User: The target is a DUF4276 family protein from unclassified Caldilineaceae.

Target sequence: MDELRYTLVAEGSSDAALLPILNWLLIQNGVRCPIQGERADVGALPLSIQPKLTDKIRASLDFYPCDLLFVHRDSDRYTREKRTQEICKAINDLSEELSPVFACVIPVRMQEAWLLIDEAAIKSAAGNRRYAGQLNLPPLNRLERIPDAKEVLNGLLRQASDLNRRRQRRFPVAKRARLVAEFIEDFTPLRQLSAFVALEEEVRSAIQANNWDL

Starting minibinder: DERWEEIANRLARRVLAVIIIARTDPELAEALKAVVREELEAERRRARREGASTRHQEHFERLLRVLEQI

Here is the predicted structure of the unmutated complex.
């Protein structure tokens, strides 16, 4: 195949950080052709018209043609099984003509936990790769238990920036957080996280079923 | 680029809104379709003028095609 195109049905703009992770997963599981990922951020509507998940998926497939669809839903208080069932139902409610190959991206609580694995990457995203201090990243075996991984990540970025109090107010922490994944070269530590293992299993199955590793 | 991706997603959400509204209020949907078409055409022209990648320009064209099928 000339390229593998994928579409990520996103929950928001912070989902941009998932693209480097998904690219790494596809490569690690045997995809050798160029990979073209697109993020479909078709969530909240300004007129209080709330799309159903199936509407988001249908629109994403129409707007962003792809070979593989990733559907992101944080698990929050629910099990991975319940979130997977919601995604499967939404896909089954599509027309019979639409039968996408898909994989579920269901981080425990929030995806920012997946960025807390590489101190050097956080320093680089903060604009201060040579920051002399030590960032105290949470242990890998606690990442899925962090109540607010976003606040932890933002705090580490602010620390690594080494900016005084006045400049901290203007530090674009949300934009910097989205860059962290681009500075990570190796996402292997995430294989200790249950949600990542489950995602890799779905990715591997999709690649093998479609011979994308040839 | 992130600029063009953000603009495309914002307009994609407006196209989706027209799709949803058309189910229950076709007259309102037609009025909104005209507004969204003008926005899409303006951003397509701006993207071409400002040298957006072929991929981003094709994305705006795809959104227009989907809109016209509503």
């Amino acid at each position: 195949m000339d390229e593998l195109r994928y579409t990520l049905v996103a929950e928001g703009s912070s989902d941009a950080a998932l693209l480097p992770i998904l690219n790494w997963l596809l490569i690690q599981n045997g995809v050798r052709c160029p990979i073209q990922g697109e993020r479909a951020d078709v969530g909240a509507l300004p007129l209080s018209i709330q799309p159903k998940l199936t509407d988001k998926i249908r629109a994403s497939l129409d707007f962003y043609p792809c070979d593989l669809l990733f559907v992101h839903r944080d698990s929050d208080r629910y099990t991975r099984e319940k979130r997977t069932q919601e995604i499967c139902k939404a896909i089954n409610d599509l027309s019979e003509e639409l039968s996408p190959v898909f994989a579920c991206v269901i981080p425990v609580r929030m995806q920012e936990a997946w960025l807390l694995i590489d101190e050097a990457a956080i320093k680089s995203a903060a604009g201060n790769r040579r920051y002399a201090g030590q960032l105290n990243l949470p242990p890998l075996n606690r990442l899925e238990r962090i109540p607010d991984a976003k606040e932890v990540l933002n705090g580490l970025l602010r620390q690594a920036s080494d900016l005084n109090r006045r400049r901290q107010r203007r530090f674009p922490v949300a934009k910097r957080a989205r860059l962290v994944a681009e500075f990570i070269e190796d996402f292997t530590p995430l294989r200790q996280l249950s949600a990542f293992v489950a995602l890799e299993e779905e990715v591997r199955s999709a690649i093998q079923a479609n011979n994308w590793d040839l | 680029d992130e600029r063009w991706e953000e603009i495309a997603n914002r307009l994609a959400r407006r196209v989706l809104a027209v799709i949803i509204i058309a189910r229950t209020d076709p007259e309102l949907a037609e009025a909104l379709k005209a507004v969204v078409r003008e926005e899409l055409e303006a951003e397509r022209r701006r993207a071409r003028r400002e040298g957006a990648s072929t991929r981003h320009q094709e994305h705006f064209e795809r959104l227009l095609r989907v809109l016209e099928q509503i």

Model: All structures and binding effects here are computed rather than measured.

User: What does the binder swap R13->M do?

Model: R13, in helix 1, forms a salt bridge with target D41, hydrogen-bonds to its backbone and rests against V42. The modelled interaction gets much weaker, and no reliable pose emerges. Methionine probably cannot replace those polar bonds.

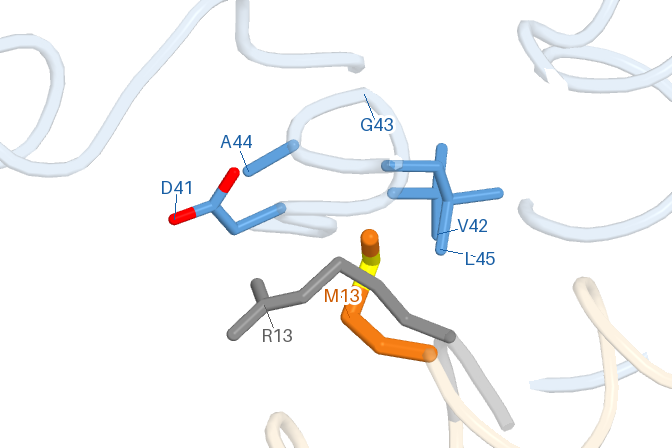
R13->M near target D41 and V42, with the old side chain gray, the new one orange and target residues blue. The close-ups each come from a single predicted structure, whose polar contacts are dashed; the text follows the consensus of the predictions, so the two can differ.

User: And H59->P?

Model: H59, in helix 3, leans on target Y64. The variant ranks lower, with an uncertain placement. Proline likely disturbs the helix while removing that contact.

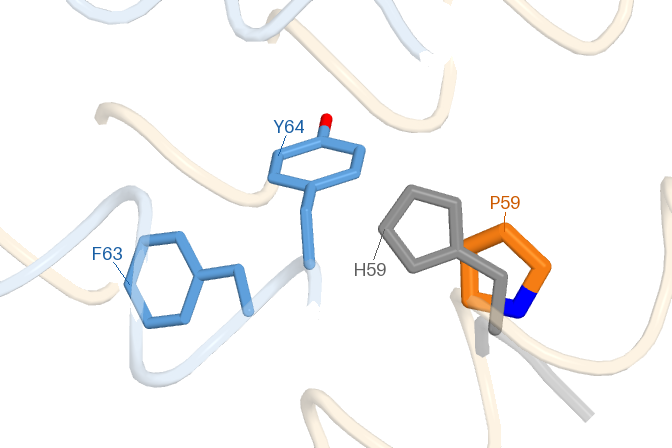
H59->P beside target F63 and Y64.

User: What about N9->H?

Model: N9, in helix 1, hydrogen-bonds to target Y64 and the backbones of R39 and D41. Predicted binding is about unchanged, so the parent stays. Histidine retains only the R39 bond but still touches D41, and binder L16 gains target F63, perhaps compensating.

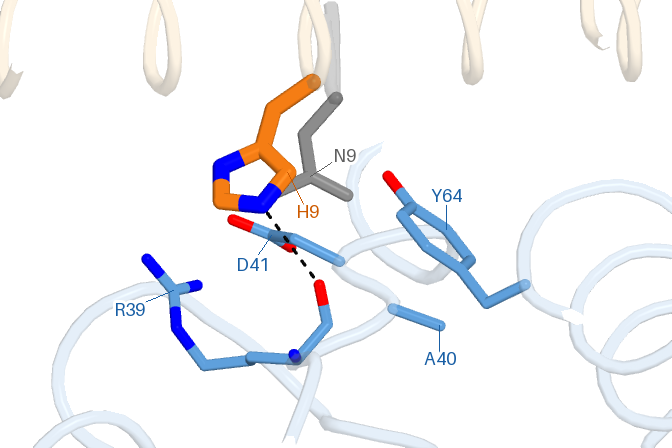
N9->H among target R39, D41 and Y64.

User: How does I20->V fare?

Model: I20, in helix 1, sits against target loop residues I49 and P51. The swap is expected to hurt. Valine reaches both, but binder L16 loses target A59, suggesting that the smaller side chain loosens this hydrophobic cluster.

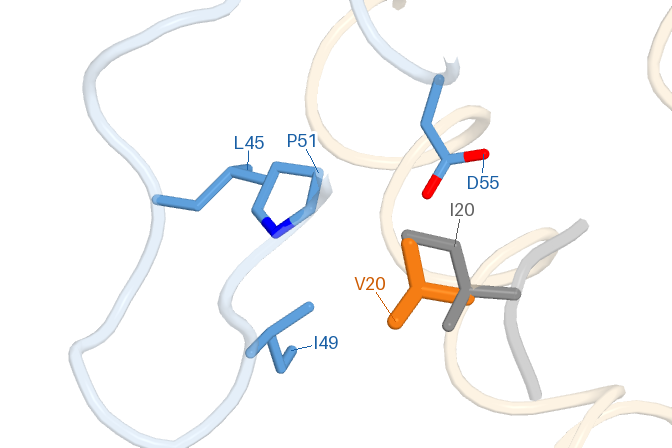
I20->V near target I49 and P51.

User: And A17->S?

Model: A17, in helix 1, only grazes target L45. The design is predicted to bind far more weakly and has no dependable pose. So light a contact hardly explains this, though a hydroxyl may suit the nonpolar surroundings poorly.

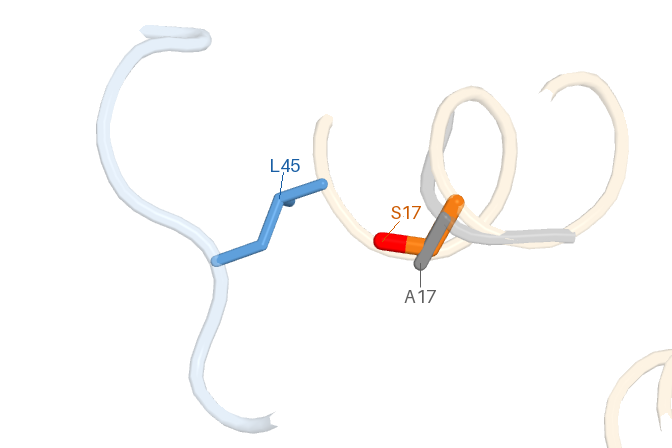
A17->S beside target L45.

User: What happens with R13->Q?

Model: This replaces the arginine bonded to target D41 and touching V42. It ranks far lower, without a trustworthy pose. Glutamine can hydrogen-bond but, like methionine, is neutral and shorter, so arginine's charge and reach probably matter.

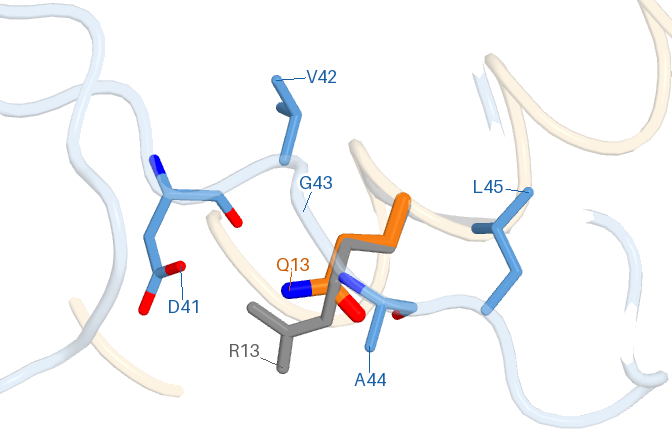
R13->Q near target D41 and V42.

User: What about R62->H?

Model: Binder R62, in helix 3, lies against target F63 and P65. The modelled interaction weakens sharply, leaving the pose unresolved. Histidine may be too short to cover that surface.

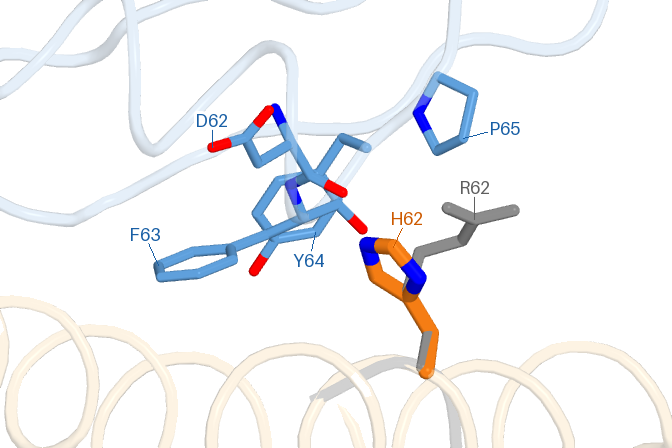
R62->H beside target F63 and P65.

User: And R62->V?

Model: The same contacts with target F63 and P65 are at stake. This too is expected to hurt badly, and no convincing pose appears. Both replacements lack arginine's length and charge, so either could matter.

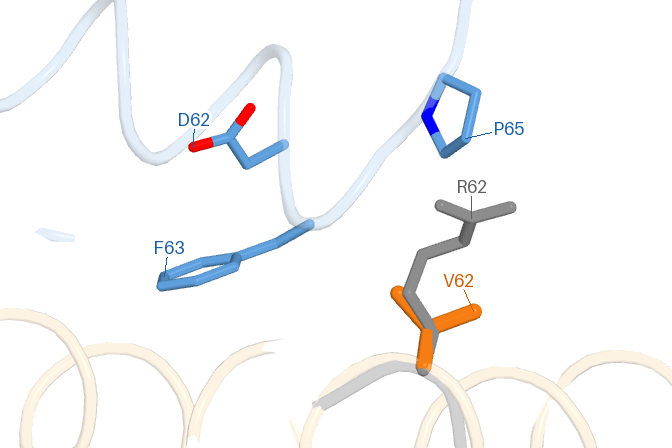
R62->V near target F63 and P65.

User: How about R23->H?

Model: R23, in helix 1, pairs with target D55 while sitting near the like-charged R58. The variant ranks much lower and cannot be placed reliably. Losing the salt bridge apparently outweighs any relief from repulsion.

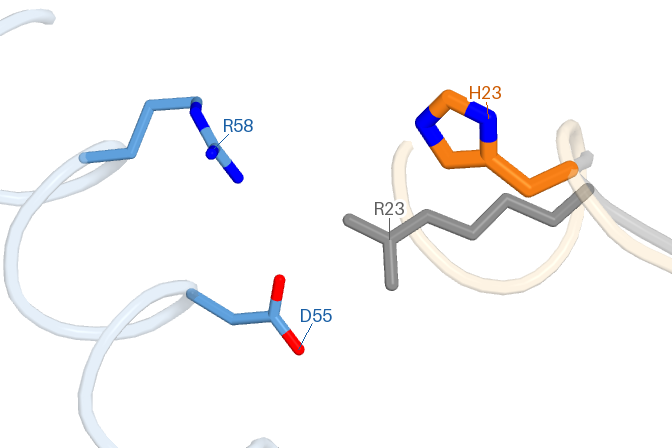
R23->H beside target D55 and R58.

User: What does L63->M do?

Model: Binder L63, in helix 3, touches target F63. The design is predicted to bind much more tightly and becomes the parent. Methionine contacts both F63 and Y64, while binder E58 gains a salt bridge with target R5 and binder H59 meets target E38. The longer, flexible side chain plausibly seats helix 3 better against the aromatic rings.

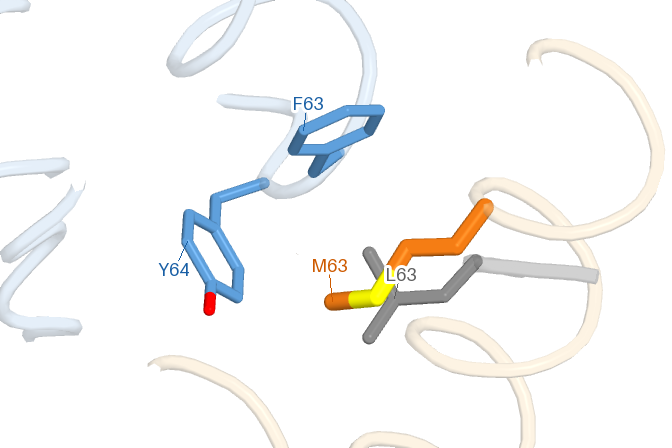
L63->M near target F63 and Y64.

User: And E58->K?

Model: E58, in helix 3, makes that salt bridge with target R5. The modelled interaction gets far weaker. Lysine finds no lasting partner, the binder shifts, and its N9 loses the backbone bonds to target R39 and D41. Repulsion from R5 is a likely cause.

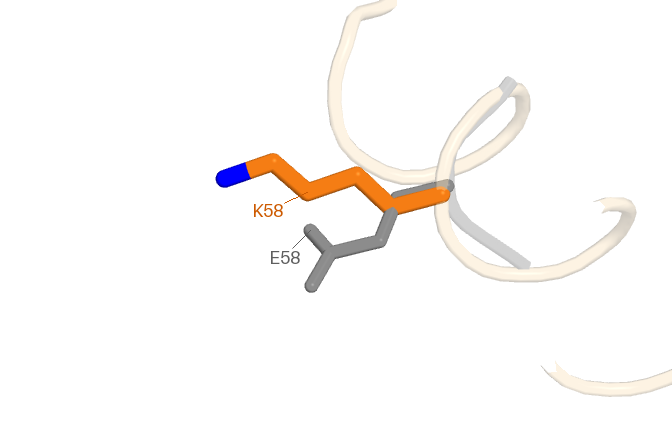
E58->K, with no target residue close enough to be drawn.

User: What about L16->I?

Model: L16, in helix 1, nestles among target V42, L45, P51 and A59. The swap is expected to hurt greatly. In a shifted pose, isoleucine keeps only V42 and picks up F63, and binder N9 again loses its backbone partners. Branching nearer the backbone probably fits this pocket poorly.

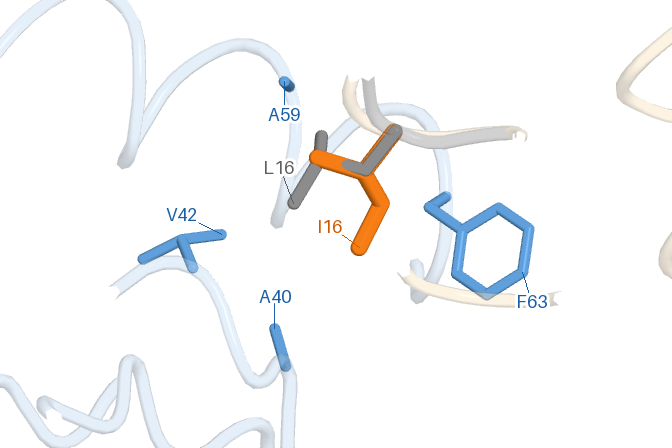
L16->I among target V42, A59 and F63.

User: How does T54->S fare?

Model: T54, in helix 3, has no persistent contact with the target. The variant ranks higher and is the new parent. Serine makes none either, so the contacts do not explain the gain.

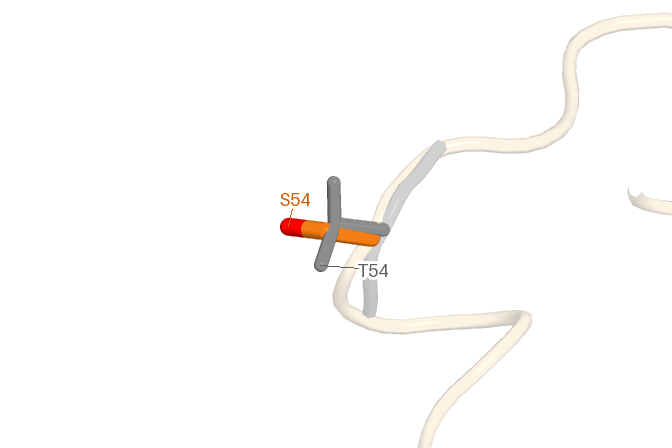
T54->S, with no target residue near enough to show.

User: And N9->E?

Model: In this parent, N9 still bonds to target Y64 and the R39 and D41 backbones. Predicted binding becomes much weaker. Glutamate forms salt bridges with target R39 and R178, but the pose moves and binder R13 loses V42 and its bond to the D41 backbone. Unlike asparagine and histidine, glutamate's side chain cannot donate a hydrogen bond, which may explain the shift.

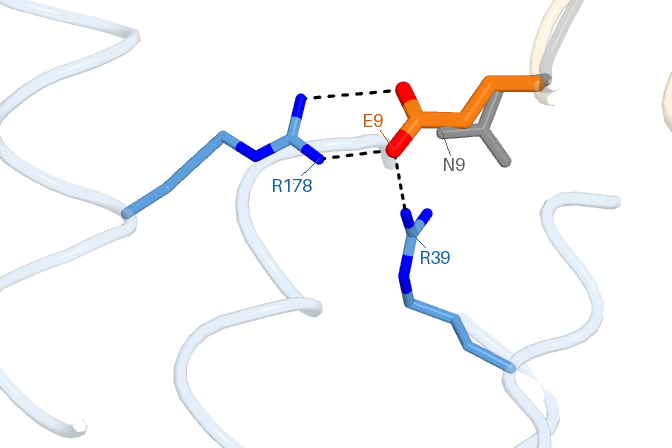
N9->E near target R39 and R178.

User: What about N9->Y?

Model: This replaces the same asparagine linking target R39, D41 and Y64. It ranks far lower. Tyrosine hydrogen-bonds to R39 and D41 and touches target S13, but the binder is displaced and its R13 loses the same contacts. The site seems to accommodate histidine but not this larger ring.

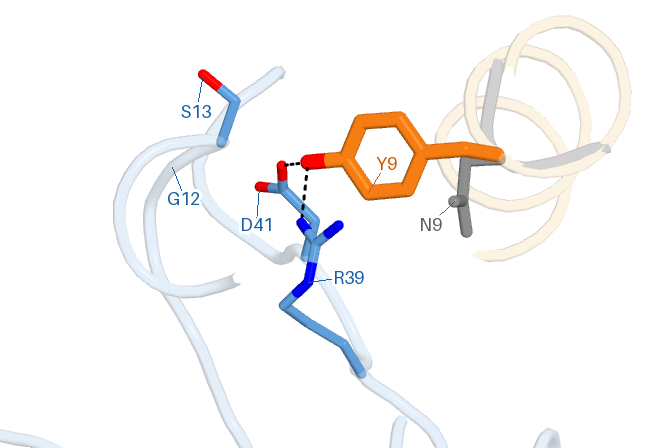
N9->Y among target S13, R39 and D41.

User: And R14->A?

Model: R14, in helix 1, makes no steady contact with the target. The modelled interaction gets stronger, and the swap is kept. Alanine makes none either, so any benefit is presumably indirect, perhaps through a steadier helix.

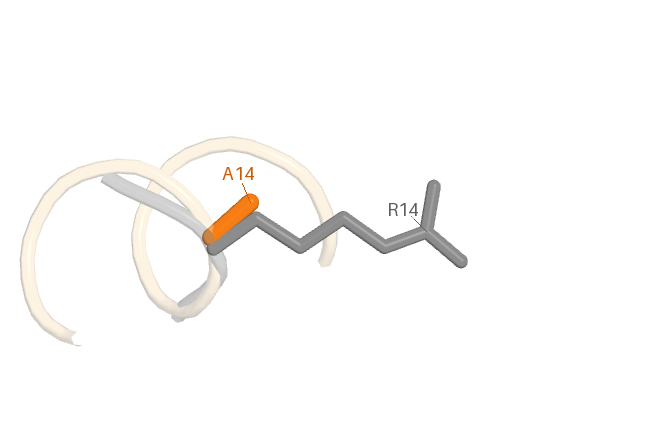
R14->A, with no target residue within drawing range.

User: Which design ranks highest overall?

Model: The one carrying R14->A + T54->S + L63->M. It is predicted to bind far more tightly than the start, with a confidently modelled interface.

Final sequence: DERWEEIANRLARAVLAVIIIARTDPELAEALKAVVREELEAERRRARREGASSRHQEHFERMLRVLEQI

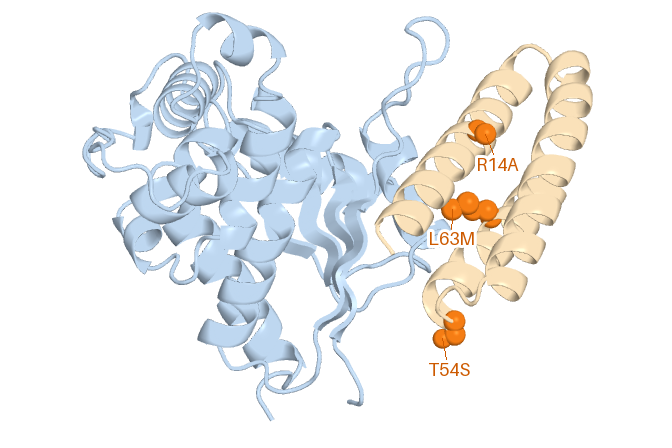
The final complex, with the target pale blue, the binder pale orange and the side chains that differ from the start as orange spheres.

User: What does this target want from a binder?

Model: On helix 1, the predictions favor leucine at 16 in the pocket of target V42, L45, P51 and A59, isoleucine at 20 against I49 and P51, and alanine at 17. Around these, they favor a compact hydrogen-bond donor at 9, asparagine or histidine, and arginines at 13 and 23 for target D41 and D55.

On helix 3, they favor methionine at 63 and histidine at 59 by target Y64, arginine at 62 over F63 and P65, and glutamate at 58 facing R5. Away from the interface, A14 and S54 are expected to help, for unclear reasons.

They disfavor removing or reversing the paired charges, proline at 59, shorter side chains at 20 or 62, isoleucine at 16, serine at 17, and glutamate or tyrosine at 9, whose new contacts come with a displaced pose.